A tryptophan in a loop near the C-terminus marks one edge of a largely helical site on the target, a probable transposase from Lentisphaera. The binder is a nanobody. Nothing here is measured in the laboratory: both the structures and the effects on binding are computed.

Target sequence, possibly a single domain: MGKSLSQIYIHTIFHISFSDPVKIPNSLQDDLHKYIAGHCKSESCIPILINGTEDHIHLLTSLSKSISASSFVNKIKSTSSKWIKSNSHEHGLILKKFSWQKGYGVFSVSPSILDKVKAYVENQQEHHKRMTFKEEYMMFLEQYKIDLDDEKYLWVD

Starting nanobody: QVQLQESGGGLVQAGGSLRLSCAASGSDGRIPYMGWYRQAPGKEREQVAGITRRGFTDYADSVKGRFTISRDNDTVYLQMNSLKPEDTAVYYCAAFTGVPDDMPNYEKYWGQGTQVTVSS

Numbering runs sequentially along each chain, without an antibody scheme. Each candidate edits the parent sequence, the best nanobody so far, and is compared with it.

What does G50K do in CDR2, where the binder's Gly50 has no steady contact with the target?

Prediction: It is computed to be strongly unfavorable, and no reliable complex emerges. There may be too little room for lysine.

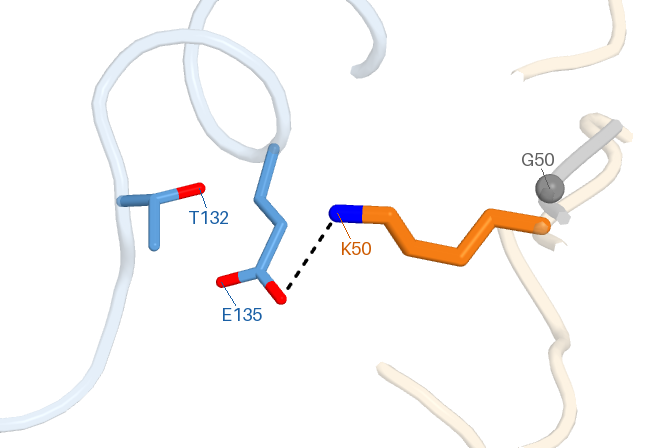
G50K beside target Thr132 and Glu135, with the old side chain gray, the new one orange and target residues blue. Each close-up shows one of several predicted models, with close polar atoms joined by dashes; a bond that most other predictions lack is treated as absent in the text.

The binder's Tyr33, in CDR1, rests against target Glu135 and Met138. How does Y33K fare?

Prediction: Binding is predicted to weaken greatly, leaving the placement uncertain. Lysine probably cannot replace the ring's broad packing surface, even with a glutamate nearby.

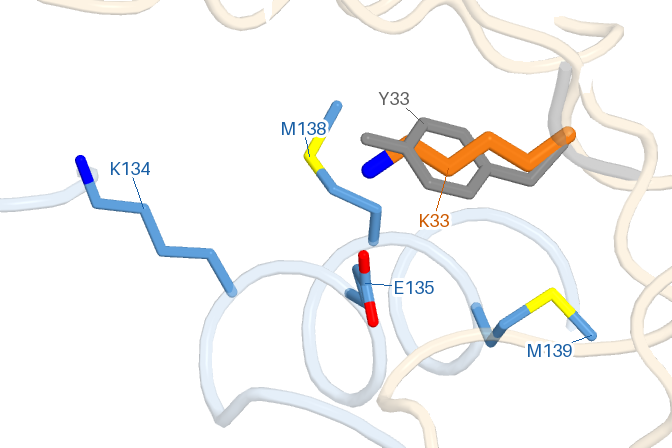
Y33K laid onto the parent's pose, with target Lys134, Glu135, Met138 and Met139.

In CDR2, Arg53 forms a salt bridge with target Glu142. What follows from R53S?

Prediction: The edit is computed to be unfavorable. Serine hydrogen-bonds to Glu142, including through the backbone, but neutral bonds seem a poor substitute for paired charges.

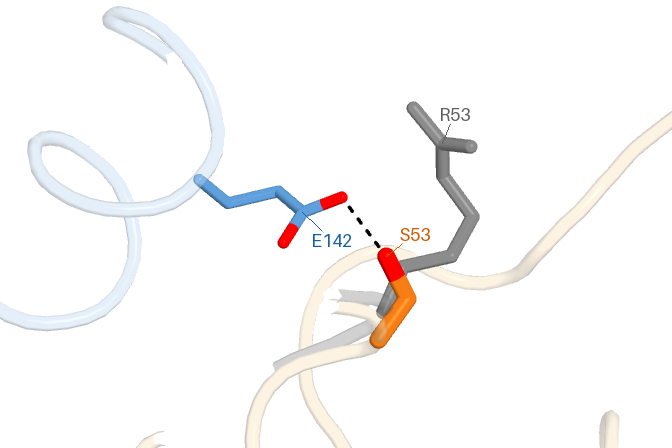
R53S with target Glu142.

What if G50Y puts an aromatic ring on the binder's noncontacting Gly50?

Prediction: This is predicted to weaken binding sharply, with no dependable docking. Two chemically different large residues give the same result, suggesting a shortage of space.

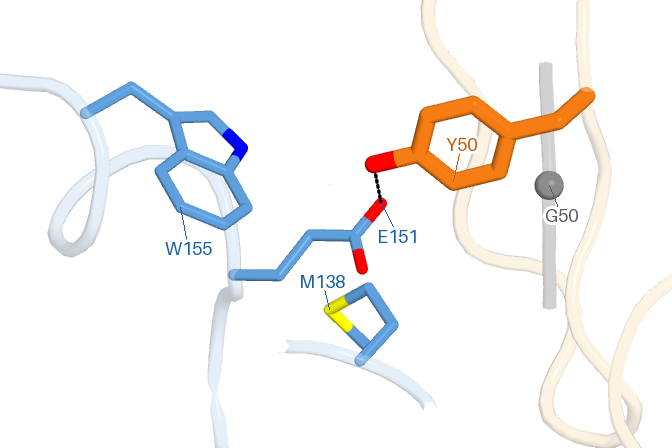
G50Y with target Met138, Glu151 and Trp155.

CDR2's Asp58 touches target Met138 and hydrogen-bonds to Trp155. In CDR3, Met103 meets target Tyr120, and Tyr106 meets Met131 and Met139. How do D58N, M103L and Y106T perform together?

Prediction: The combination is computed to be highly unfavorable and yields no trustworthy pose. Shorter CDR3 side chains may cost packing, but no single edit can be blamed.

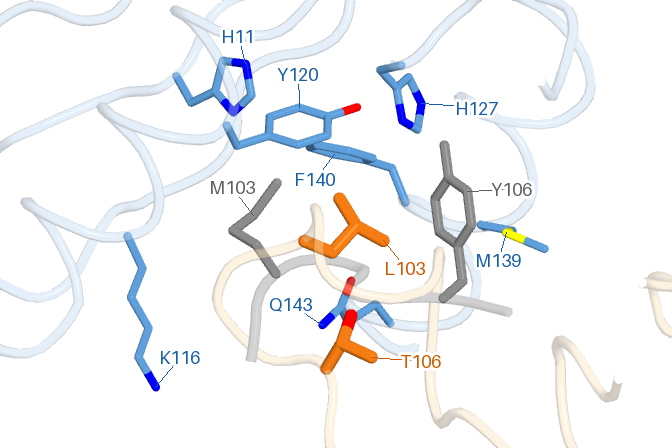
M103L and Y106T with target residues including Tyr120, Met139 and Phe140.

Suppose R53I replaces the arginine paired with target Glu142. What happens?

Prediction: Weaker binding is predicted. Isoleucine merely leans on Glu142. The binder's Asp101 and Met103 gain contacts with target Lys116 and Gln143, respectively, while Asp58 loses its bond to Trp155. As with serine, the missing charge is the likely cause.

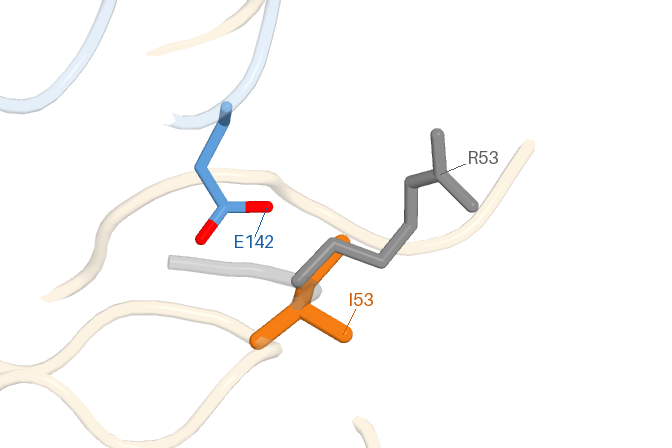
R53I with target Glu142.

The binder's Arg54 touches target Lys145 and makes a backbone hydrogen bond with Glu142. Its Phe56 lies against target Met138, Leu141, Leu148, Glu151 and Leu154, while CDR3's Pro104 has no steady partner. What comes of R54Y, F56W and P104R?

Prediction: Together they are predicted to weaken binding severely, and the nanobody cannot be placed with confidence. Tryptophan might crowd the leucines, though either other edit could be responsible.

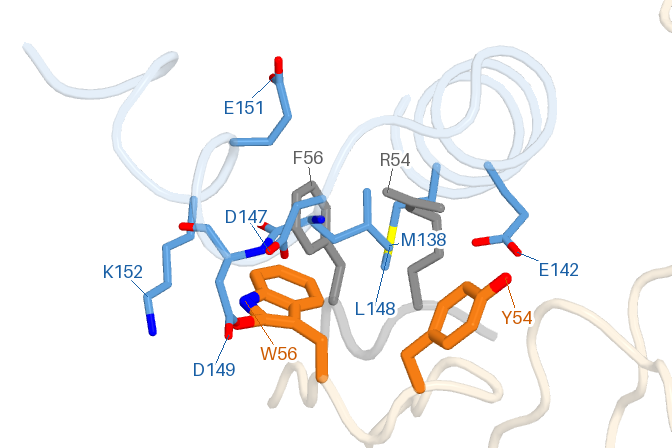
F56W and R54Y with target residues including Met138, Glu142, Asp147 and Leu148.

CDR3's Phe96 covers target Met131, Glu135 and Met139. What is the effect of F96R?

Prediction: It is computed to be unfavorable. Arginine keeps both methionine contacts, pairs with Glu135 and bonds to the target's Arg130 backbone. However, the binder's Lys108 loses that same backbone bond, and Tyr37 stops packing against Glu135. Arginine may simply compete with its neighbors.

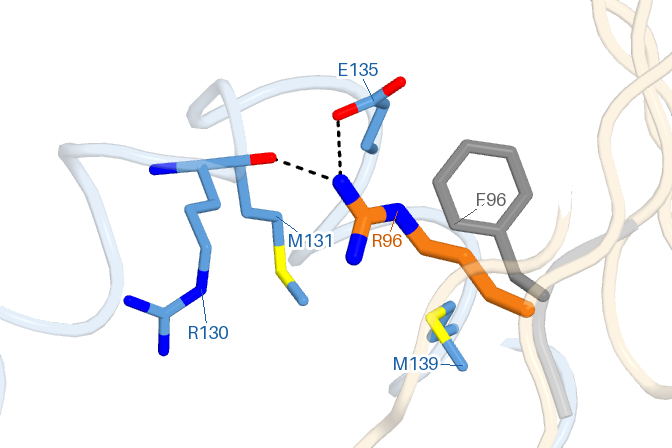
F96R with target Arg130, Met131, Glu135 and Met139.

How does CDR3 respond to F96L, P104N and Y106Q, given that Phe96 and Tyr106 share target Met131 and Met139, and Pro104 lacks a steady contact?

Prediction: The trio is predicted to strengthen binding and becomes the parent sequence. Leu96 keeps phenylalanine's partners, while Gln106 retains only Met139. Asn104 lies against target Tyr120 and hydrogen-bonds to the backbone at Lys116 and Tyr120. The binder's Thr57 also bonds to Glu151, and Met103 reaches Gln143. Asparagine's new anchoring may help, but the credit belongs to the set.

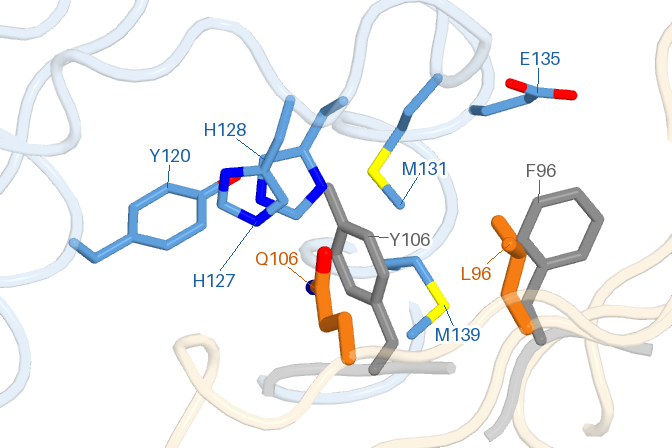
Y106Q and F96L with target residues including Tyr120, Met131, Glu135 and Met139.

With the binder's Leu96 now against target Met131, Glu135 and Met139, what does L96R do?

Prediction: It is predicted to weaken binding. Arginine makes the same contacts as before, and the binder's Arg54 gains a salt bridge with target Asp147, but Tyr33 and Phe56 lose some packing. A nonpolar residue appears better suited to lying across the methionines.

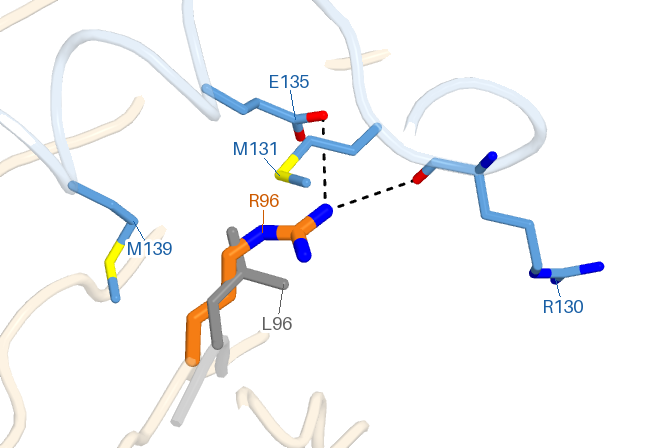
L96R with target Arg130, Met131, Glu135 and Met139.

Pro100 in CDR3 only grazes target Gln143. How does P100G compare?

Prediction: Computed to be favorable, this edit is carried forward. Glycine makes a backbone hydrogen bond with Gln143. The binder's Val99 also reaches Gln143, Asp101 bonds to Lys116, and Thr52 to Glu142, although Tyr33 and Tyr37 lose packing on Glu135 and Thr57 releases Glu151. Removing proline's ring frees a backbone NH and probably lets the loop settle closer.

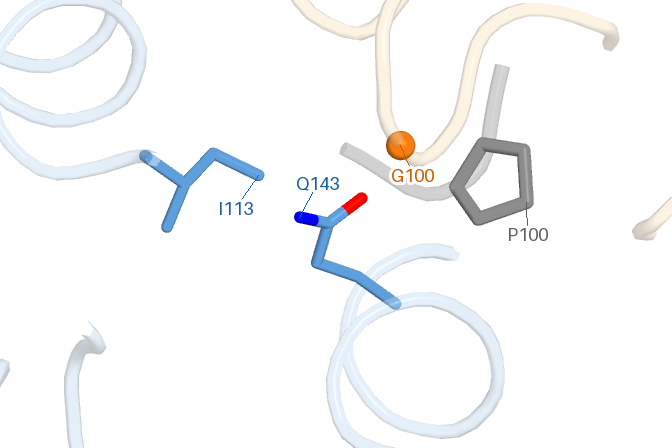
P100G with target Ile113 and Gln143.

The binder's Phe56 now sits against target Met138, Leu141 and Leu148. What about F56I?

Prediction: Stronger binding is predicted, so the candidate becomes the parent sequence. Isoleucine keeps all three partners and adds Glu151, while the binder's Thr52 loses its bond to Glu142. A compact, branched side chain may fit this hydrophobic patch better than a ring.

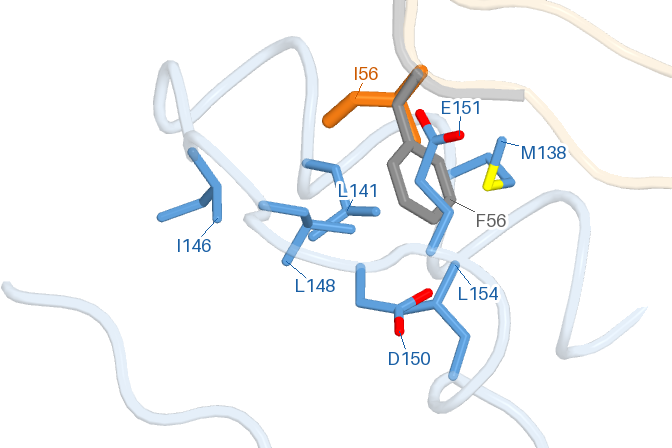
F56I with target residues including Met138, Leu141, Leu148 and Glu151.

In this parent, CDR2's Thr57 again has a backbone hydrogen bond with target Glu151. What does T57H bring?

Prediction: The edit is computed to be roughly neutral and is not kept. Histidine preserves that bond and adds another, plus packing, with Glu151. These extra contacts do not explain the flat result.

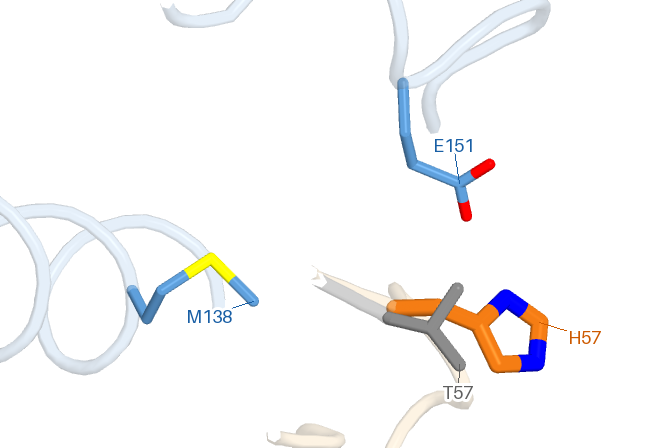
T57H with target Met138 and Glu151.

The binder's Thr52 touches target Met138, Asp58 meets Met138 and Trp155, and Val99 meets Gln143. What results from T52I, D58N and V99E?

Prediction: Predicted binding barely moves, and the parent sequence stays. Ile52 additionally reaches target Leu141 and Glu142, Asn58 keeps its packing but loses the hydrogen bond to Trp155, and Glu99 brings negative charge near Glu142. Gains and losses may cancel.

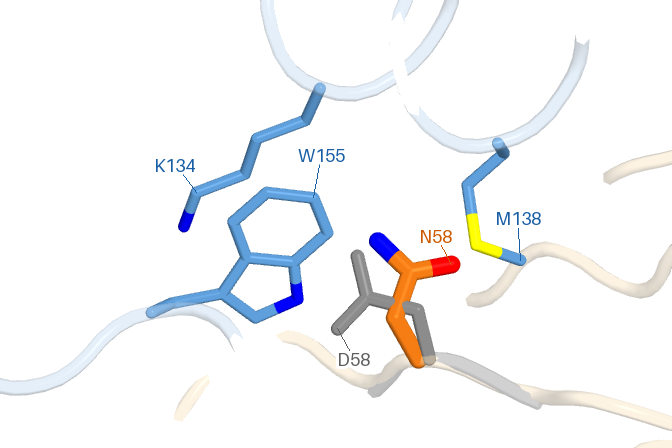
D58N with target Lys134, Met138 and Trp155.

CDR1's Pro32 nestles against target Met139 and Glu142. How does P32A turn out?

Prediction: It is computed to make little difference and is not adopted. Alanine keeps both contacts, so the ring seems dispensable.

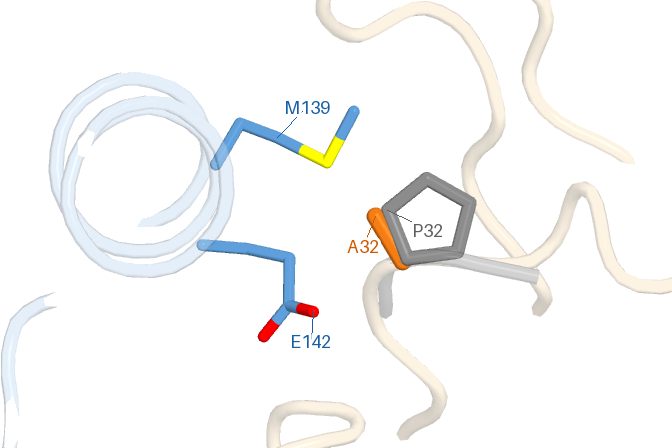
P32A with target Met139 and Glu142.

The best design carries F56I, F96L, P100G, P104N and Y106Q. Its interface is modelled with confidence, and it is predicted to bind far more strongly than the starting nanobody.

Final sequence: QVQLQESGGGLVQAGGSLRLSCAASGSDGRIPYMGWYRQAPGKEREQVAGITRRGITDYADSVKGRFTISRDNDTVYLQMNSLKPEDTAVYYCAALTGVGDDMNNQEKYWGQGTQVTVSS

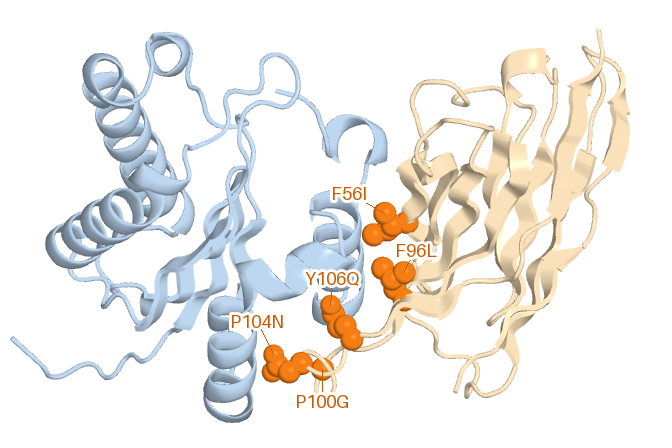
The final complex, with the target pale blue, the binder pale orange and side chains that differ from the start as orange spheres.

For this target, the predictions favor nonpolar packing edged by polar contacts. Binder Tyr33 and Ile56 cover target Met138, with isoleucine also meeting Leu141 and Leu148, while a hydrophobic residue at binder position 96 spans Met131 and Met139. Positive side chains suit the target's acids: binder Arg53 pairs with Glu142, Arg54 with Asp147, and Lys108 with Glu135. In CDR3, glycine at 100 is favored beside target Gln143, and Asp101, Met103 and Asn104 hold the region around Lys116 and Tyr120, although asparagine's benefit is never isolated.

The predictions argue against bulk at binder position 50, lysine at 33, arginine at 96 and removing the charge at 53. Extra hydrogen bonds or salt bridges alone do not ensure stronger predicted binding.